The target was a DUF1844 domain-containing protein from Deferribacter.

Target sequence: MDEKSYFETLFFSLVTTFETNALIAMGKISNPVTGKLEKDLDAAKMNIDILRMIKDRTKNNLSEKEEKHLTAAITNLELNYVEELKLNGKS

Starting minibinder: SISIESLKKVAKGLNKPYAIFFIYKAQVYGEVEMSDEEVYEIFKEVFPEKADKAFEKYKKIVEGLQ

Here is the predicted structure of the unmutated complex.
């Protein structure tokens, strides 16, 4: 197995881990403990912010594919988060 | 690109709900194209006793998040 491919895959899995947490917290994926769709928008924000921090700290050190994936994941999650804030009435 | 071998190795180290979403995203952003049969074979290797249930959850995620 190519070591480059393995570590590229590990970075991919790191991104999808926090993406999964945010989606669970926004009620898009069922909570694995309860089996139900539940929302915790503070937890969603924290997981999105983790991805934003990772993007900042890896600036100029990602492949084009890695950067596109991370940027697309953050963009999609932020759009869902803003939508959830609107639905919860809130500003 | 992400190889199938790397995908399987990493998936074995993830909790099942995270592994299922990870495999889905590999097709979307990882440029790993797999048929449903190929995805099922991965679940048989990664979750040998729970492959059917893992594949069902995978299909629901694909349908719900598309």
């Amino acid at each position: 197995m190519d070591e480059k491919s393995y570590f590229e895959t590990l970075f991919f899995s790191l991104v999808t881990t926090f993406e999964t947490n945010a989606l669970i917290a926004m009620g898009k994926i069922s909570n694995p403990v309860t089996g139900k769709l539940e929302k915790d928008l503070d937890a969603a924000k924290m997981n999105i912010d983790i991805l934003r921090m990772i993007k900042d700290r890896t600036k100029n050190n990602l492949s084009e594919k890695e950067e596109k994936h991370l940027t697309a994941a953050i963009t999609n999650l932020e759009l869902n988060y803003v939508e959830e804030l609107k639905l919860n009435g809130k500003s | 690109s992400i190889s199938i071998e790397s995908l399987k190795k990493v998936a074995k180290g993830l909790n099942k709900p995270y592994a299922i979403f990870f495999i889905y995203k590999a097709q979307v952003y990882g440029e790993v194209e797999m048929s449903d049969e190929e995805v099922y074979e991965i679940f048989k290797e990664v979750f040998p006793e729970k492959a059917d249930k893992a594949f069902e959850k995978y299909k629901k995620i694909v349908e719900g998040l598309q």

All structures and binding effects here were computed rather than measured, and may be mistaken.

## Candidate 1: F21W

The F21W variant's predicted affinity for the target was about unchanged. In the binder's helix 2, F21 lay against target T16, E19, L23 and I29, while tryptophan reached only L23 and I29. The larger ring apparently offered no advantage, and the starting design remained the parent, the best design so far and the basis for the next mutation.

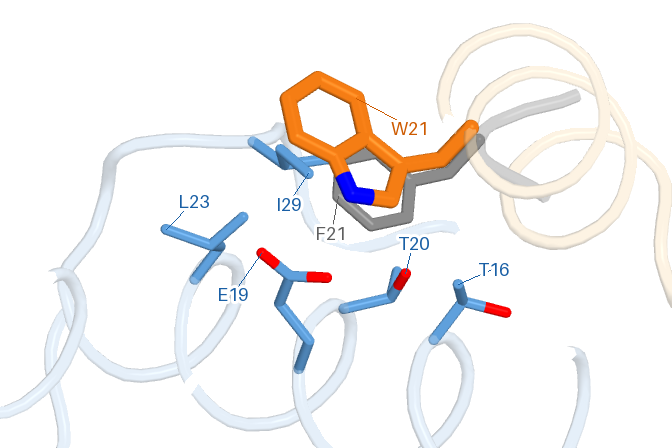
F21W beside target T16, E19, L23 and I29, with the old side chain gray, the new one orange and target residues blue. Each close-up shows one of several predicted models, with close polar atoms joined by dashes; some don't hold up in repeat predictions, and the text doesn't count them.

## Candidate 2: A26I

Relative to the parent, A26I weakened the modelled association with the target. Both side chains touched target F12 from helix 2, but with isoleucine, binder K25 lost F12 and binder Y29 lost target A72. Although contacts formed elsewhere, the branched side chain may have crowded its neighbours. Alanine stayed.

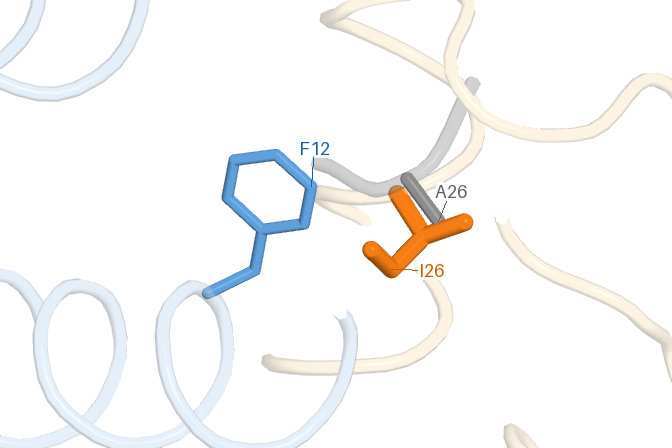
A26I next to target F12.

## Candidate 3: S6V+F22Y+A26R

The S6V+F22Y+A26R variant was predicted to be a far weaker binder than the parent, and was dropped. In the parent, S6 in helix 1 hydrogen-bonded to target S5, while F22 and A26 in helix 2 both met target F12. The variant could not be placed reliably on the target. Adding a hydroxyl and a charge near that nonpolar ring may have been costly, but no single mutation could be blamed.

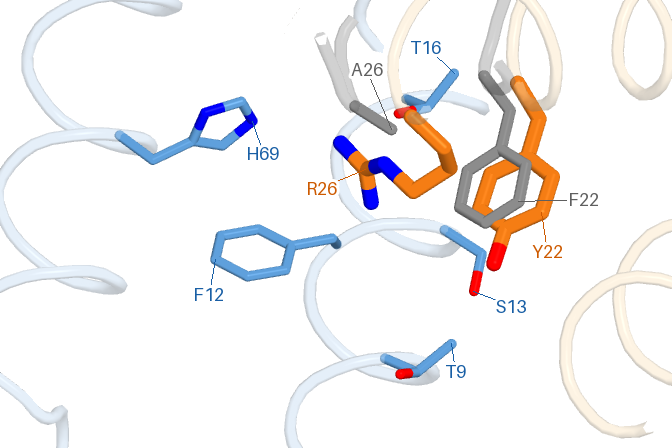
F22Y and A26R with target T9, F12, S13, T16 and H69.

## Candidate 4: Y18F

With Y18F, computed affinity diminished versus the parent. Binder Y18, in helix 2, rested on target T17, T20 and N21 and hydrogen-bonded to that asparagine. Phenylalanine preserved the packing but had no hydroxyl to make the bond, which suggested that the polar link mattered. Tyrosine was kept.

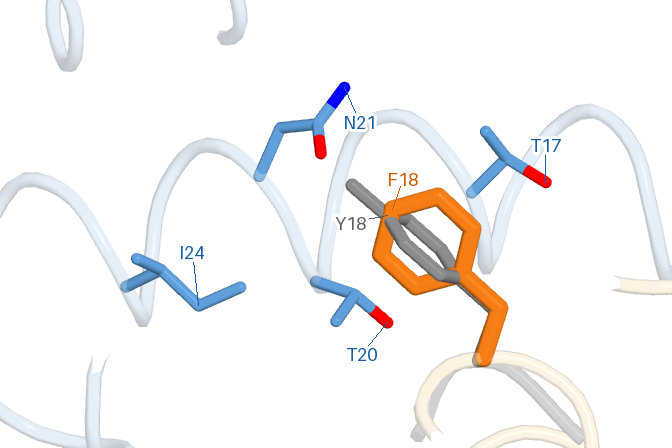
Y18F among target T17, T20, N21 and I24.

## Candidate 5: F21N

What F21N did was boost predicted binding. Asparagine gave up the ring's contacts with target T16, E19 and L23, kept I29, and formed a hydrogen bond to target T20. Farther along helix 2, binder Y29 gained a hydrogen bond to target E19, and nearby binder E31 reached target F12. The benefit may have come from these wider adjustments as much as from asparagine itself. This candidate became the parent.

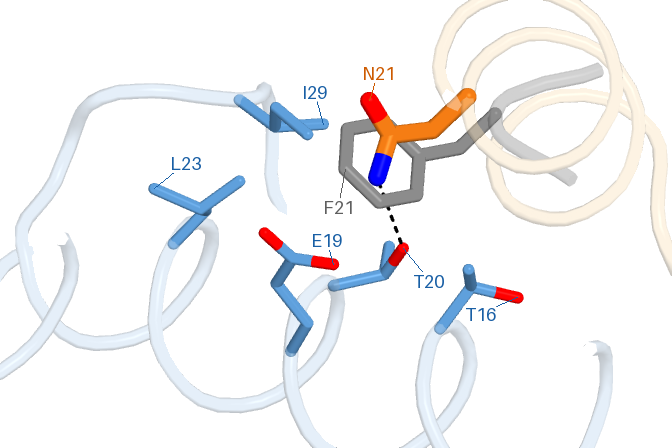
F21N with target T16, E19, T20, L23 and I29.

## Candidate 6: F22D

The F22D variant's predicted affinity fell sharply, and the mutation was discarded. From helix 2, binder F22 had nestled against target T9, F12 and S13; with aspartate, no dependable binding arrangement emerged. A short, charged side chain is costly to shield from water and probably could not replace the ring's nonpolar surface.

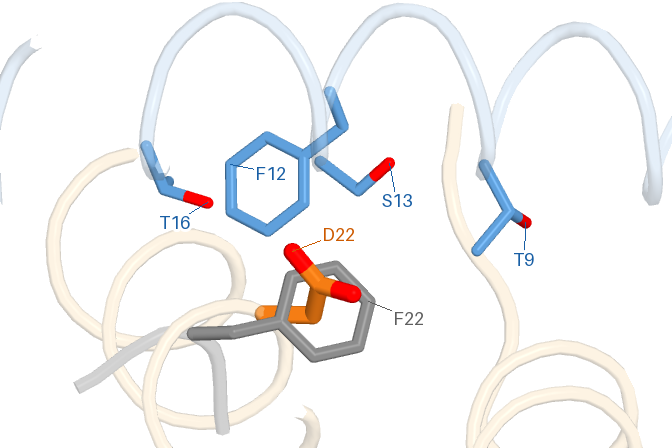
F22D, superimposed on the parent's pose, near target T9, F12, S13 and T16.

## Candidate 7: K57R

Compared with the parent, K57R weakened the computed association. Binder K57, in helix 4, had no consistent contact with the target, and arginine only grazed target S30. Binder K25 also regained target F12, so the contacts did not explain the decline. The parent was unchanged.

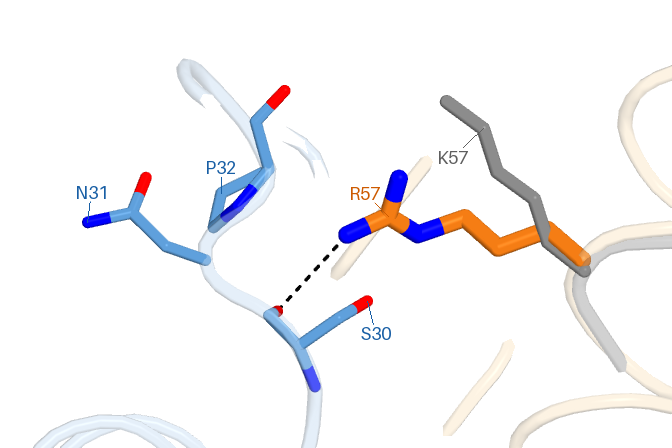
K57R near target S30, N31 and P32, with the parent superimposed on the variant's pose.

## Candidate 8: P17G+F22K+K25R

The P17G+F22K+K25R variant was a much weaker binder than the parent in the predictions, and was set aside. All the mutations fell in helix 2, where P17 had touched target P32, F22 had covered the patch around target F12, and K25 had formed a salt bridge with target E19. The variant's position on the target was uncertain. A charge at binder position 22 was a plausible cause, given F22D, though the other mutations could have contributed.

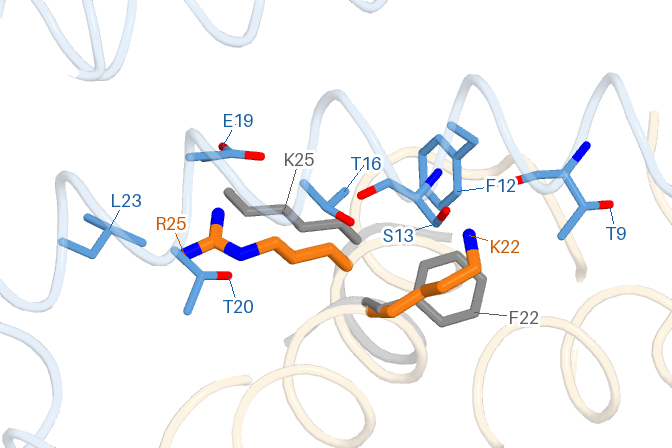
K25R and F22K, overlaid on the parent's pose, with target T9, F12, S13, T16 and E19.

## Candidate 9: Y29F

Y29F left predicted affinity greatly diminished. In the parent, this helix 2 tyrosine lay against target F12, H69 and A73 and hydrogen-bonded to target E19. Phenylalanine lost the bond and touched H69 and A72 instead, while binder A26 and E31 both came away from target F12. The hydroxyl seemed to hold this whole region in place, and it was retained.

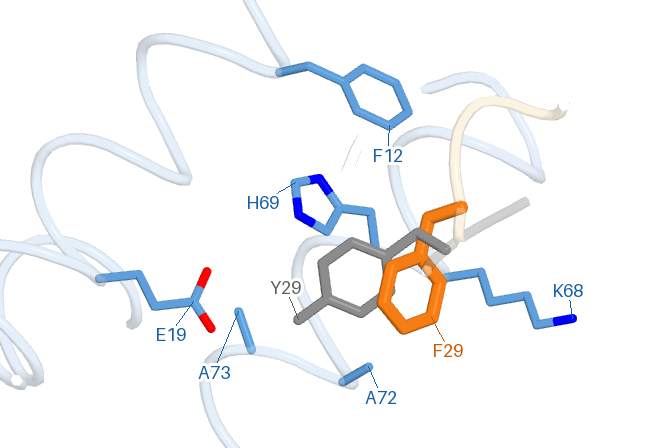
Y29F among target F12, E19, H69, A72 and A73.

## Candidate 10: S1L+L7Y+G30A

The effect of S1L+L7Y+G30A was to reduce modelled binding severely. The parent's terminal S1 had made backbone hydrogen bonds to target S5 and E8, while L7 in helix 1 and G30 in a loop merely brushed target T9 and K65, respectively. No trustworthy complex was obtained. A bulkier helix residue or a less flexible loop might have disturbed the binder's shape, but the cause was unresolved, and none of the mutations was kept.

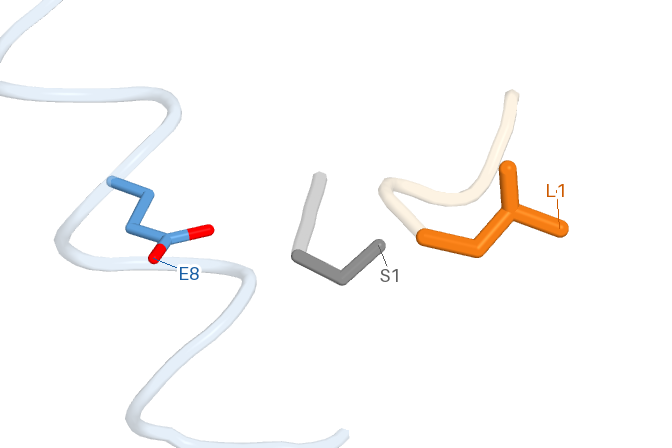
S1L beside target E8.

## Candidate 11: K25Q+K57R+G64Q

The K25Q+K57R+G64Q variant's predicted affinity increased. In helix 2, Q25 stayed against target T16 and E19 without lysine's salt bridge. Helix 4, where K57 and G64 had made no lasting contact, now engaged a target loop. Binder R57 hydrogen-bonded to the side chain and backbone of target S30 and leaned on P32, while binder Q64 bonded to the S30 backbone and touched I29. Binder I61 also met target I29, and binder L65 met target L23 and K28.

This added surface probably drove the gain, though no mutation could be credited individually. K57R had been unfavourable alone, so its effect may depend on its neighbours. All three mutations passed into the new parent.

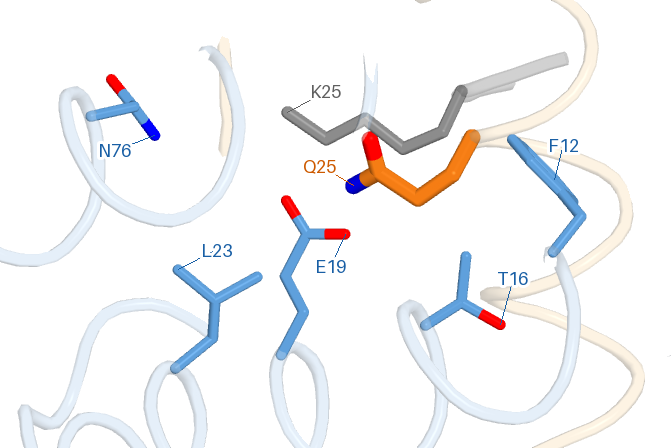
K25Q with target F12, T16, E19 and L23.

## Candidate 12: Y18H

Relative to the parent, Y18H did not appreciably alter the predicted association. Histidine in helix 2 still lay on target T17 and T20 and hydrogen-bonded to target N21, though it no longer packed against that residue. Taken with Y18F, this suggested that the site suits a ring able to form a hydrogen bond. The parent kept tyrosine.

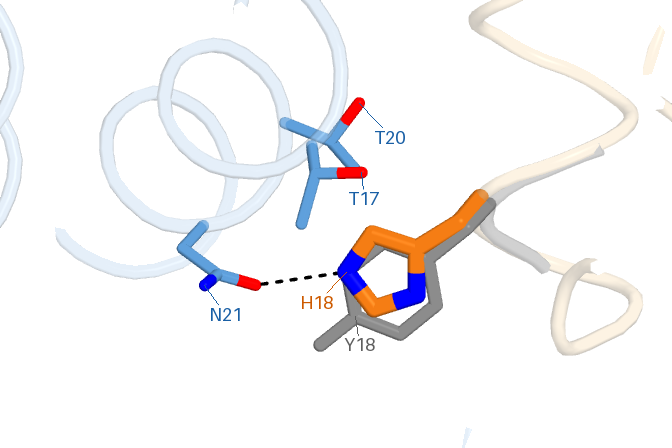
Y18H beside target T17, T20 and N21.

## Candidate 13: S6N

The S6N variant was predicted to be a stronger binder than the parent. In helix 1, asparagine preserved serine's hydrogen bond to target S5 and its contact with T9, and also reached target Y6. That longer polar reach apparently outweighed the loss of binder S1's backbone hydrogen bonds and of binder K9's contact with target M1. S6N was carried forward.

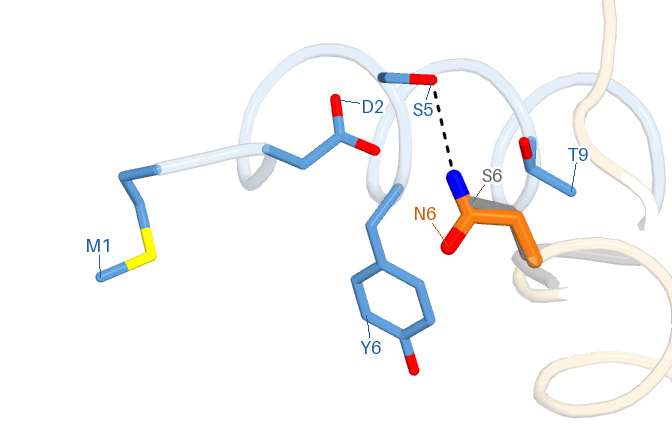
S6N with target S5, Y6 and T9.

## Candidate 14: N21F

With the reversion N21F, the parent's computed affinity was roughly retained. Binder position 21 traded its hydrogen bond to target T20 for broader packing across T16, E19, T20 and L23. Binder Q25 gained a hydrogen bond to target E19, but binder E31 lost target F12 and binder L65 lost target L23. These changes may have cancelled out, implying that asparagine's earlier advantage depended on its surroundings. Asparagine stayed.

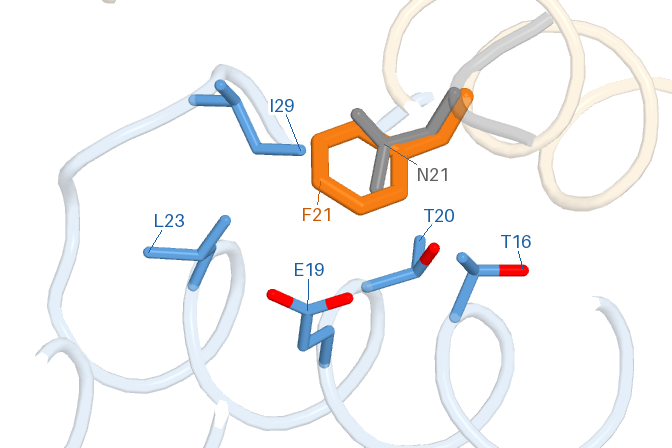
N21F against target T16, E19, T20, L23 and I29.

## Candidate 15: Q64V

What Q64V did was reduce predicted binding drastically. In helix 4, Q64 had touched target I29 and hydrogen-bonded to the backbone of target S30; the valine variant found no convincing placement. Valine's side chain cannot make that bond, and its branching is less suited to a helix. Earlier parents had managed with glycine here, so the missing bond was probably only part of the explanation. Glutamine was kept.

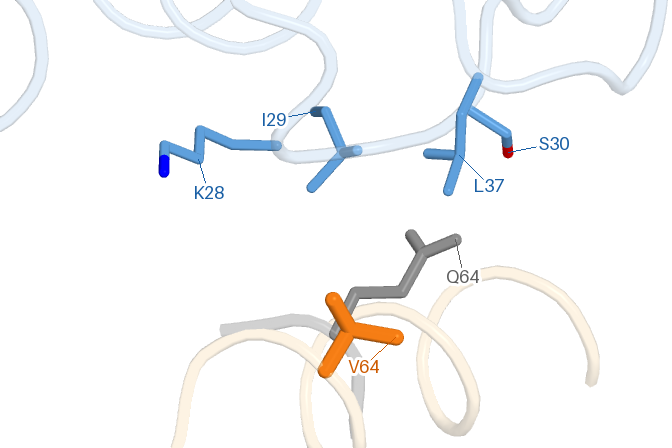
Q64V, superimposed on the parent's pose, near target K28, I29, S30 and L37.

## Candidate 16: Q25F

The Q25F variant's modelled affinity for the target rose. Glutamine in helix 2 had contacted target T16 and E19, and phenylalanine kept both while extending to target F12 and L23. Although this position began with a salt bridge, a ring spanning the nonpolar side chains around E19 appeared to suit it well. Q25F was adopted.

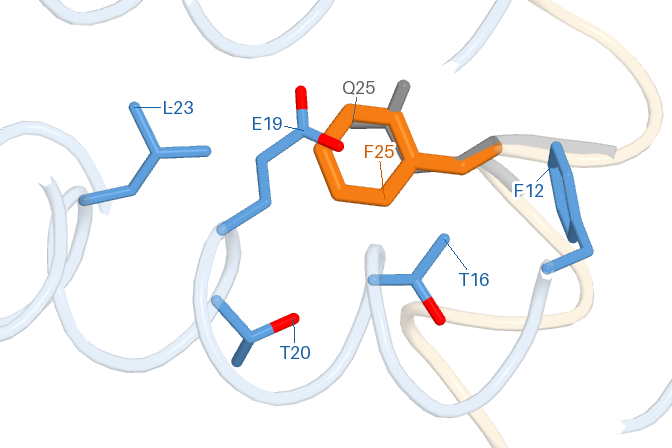
Q25F among target F12, T16, E19 and L23.

## The resulting design

Candidate 16 was the best overall. It carried S6N+F21N+K25F+K57R+G64Q relative to the starting design and was predicted to bind far better, with a confidently modelled interface.

Final sequence: SISIENLKKVAKGLNKPYAINFIYFAQVYGEVEMSDEEVYEIFKEVFPEKADKAFERYKKIVEQLQ

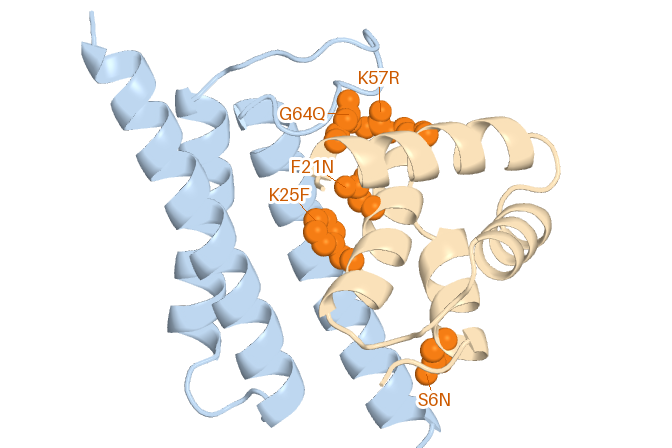
The whole final complex, with the target pale blue, the binder pale orange and side chains that differ from the start as orange spheres.

## What the target wants from a binder

The predictions favoured an interface carried by aromatic residues on binder helix 2. Phenylalanines at positions 22 and 25 covered target F12 and its surroundings, with a small alanine beside them at 26. Other rings needed a polar group: tyrosine at binder position 29 for target E19, and tyrosine or histidine at 18 for target N21. Binder position 21 was more tolerant, with asparagine and phenylalanine about equal in the later design.

On either side of this core, the predictions favoured polar side chains long enough both to pack and to hydrogen-bond. Asparagine at binder position 6 met target S5 and Y6. Arginine at 57 and glutamine at 64, introduced together, engaged the target loop around S30, alongside nonpolar contacts from binder I61 and L65.

The binder changes to avoid, by the same predictions, were a charge at position 22, a bulky branched residue at 26, phenylalanine at 18 or 29, valine at 64, and arginine at 57 without its accompanying mutations.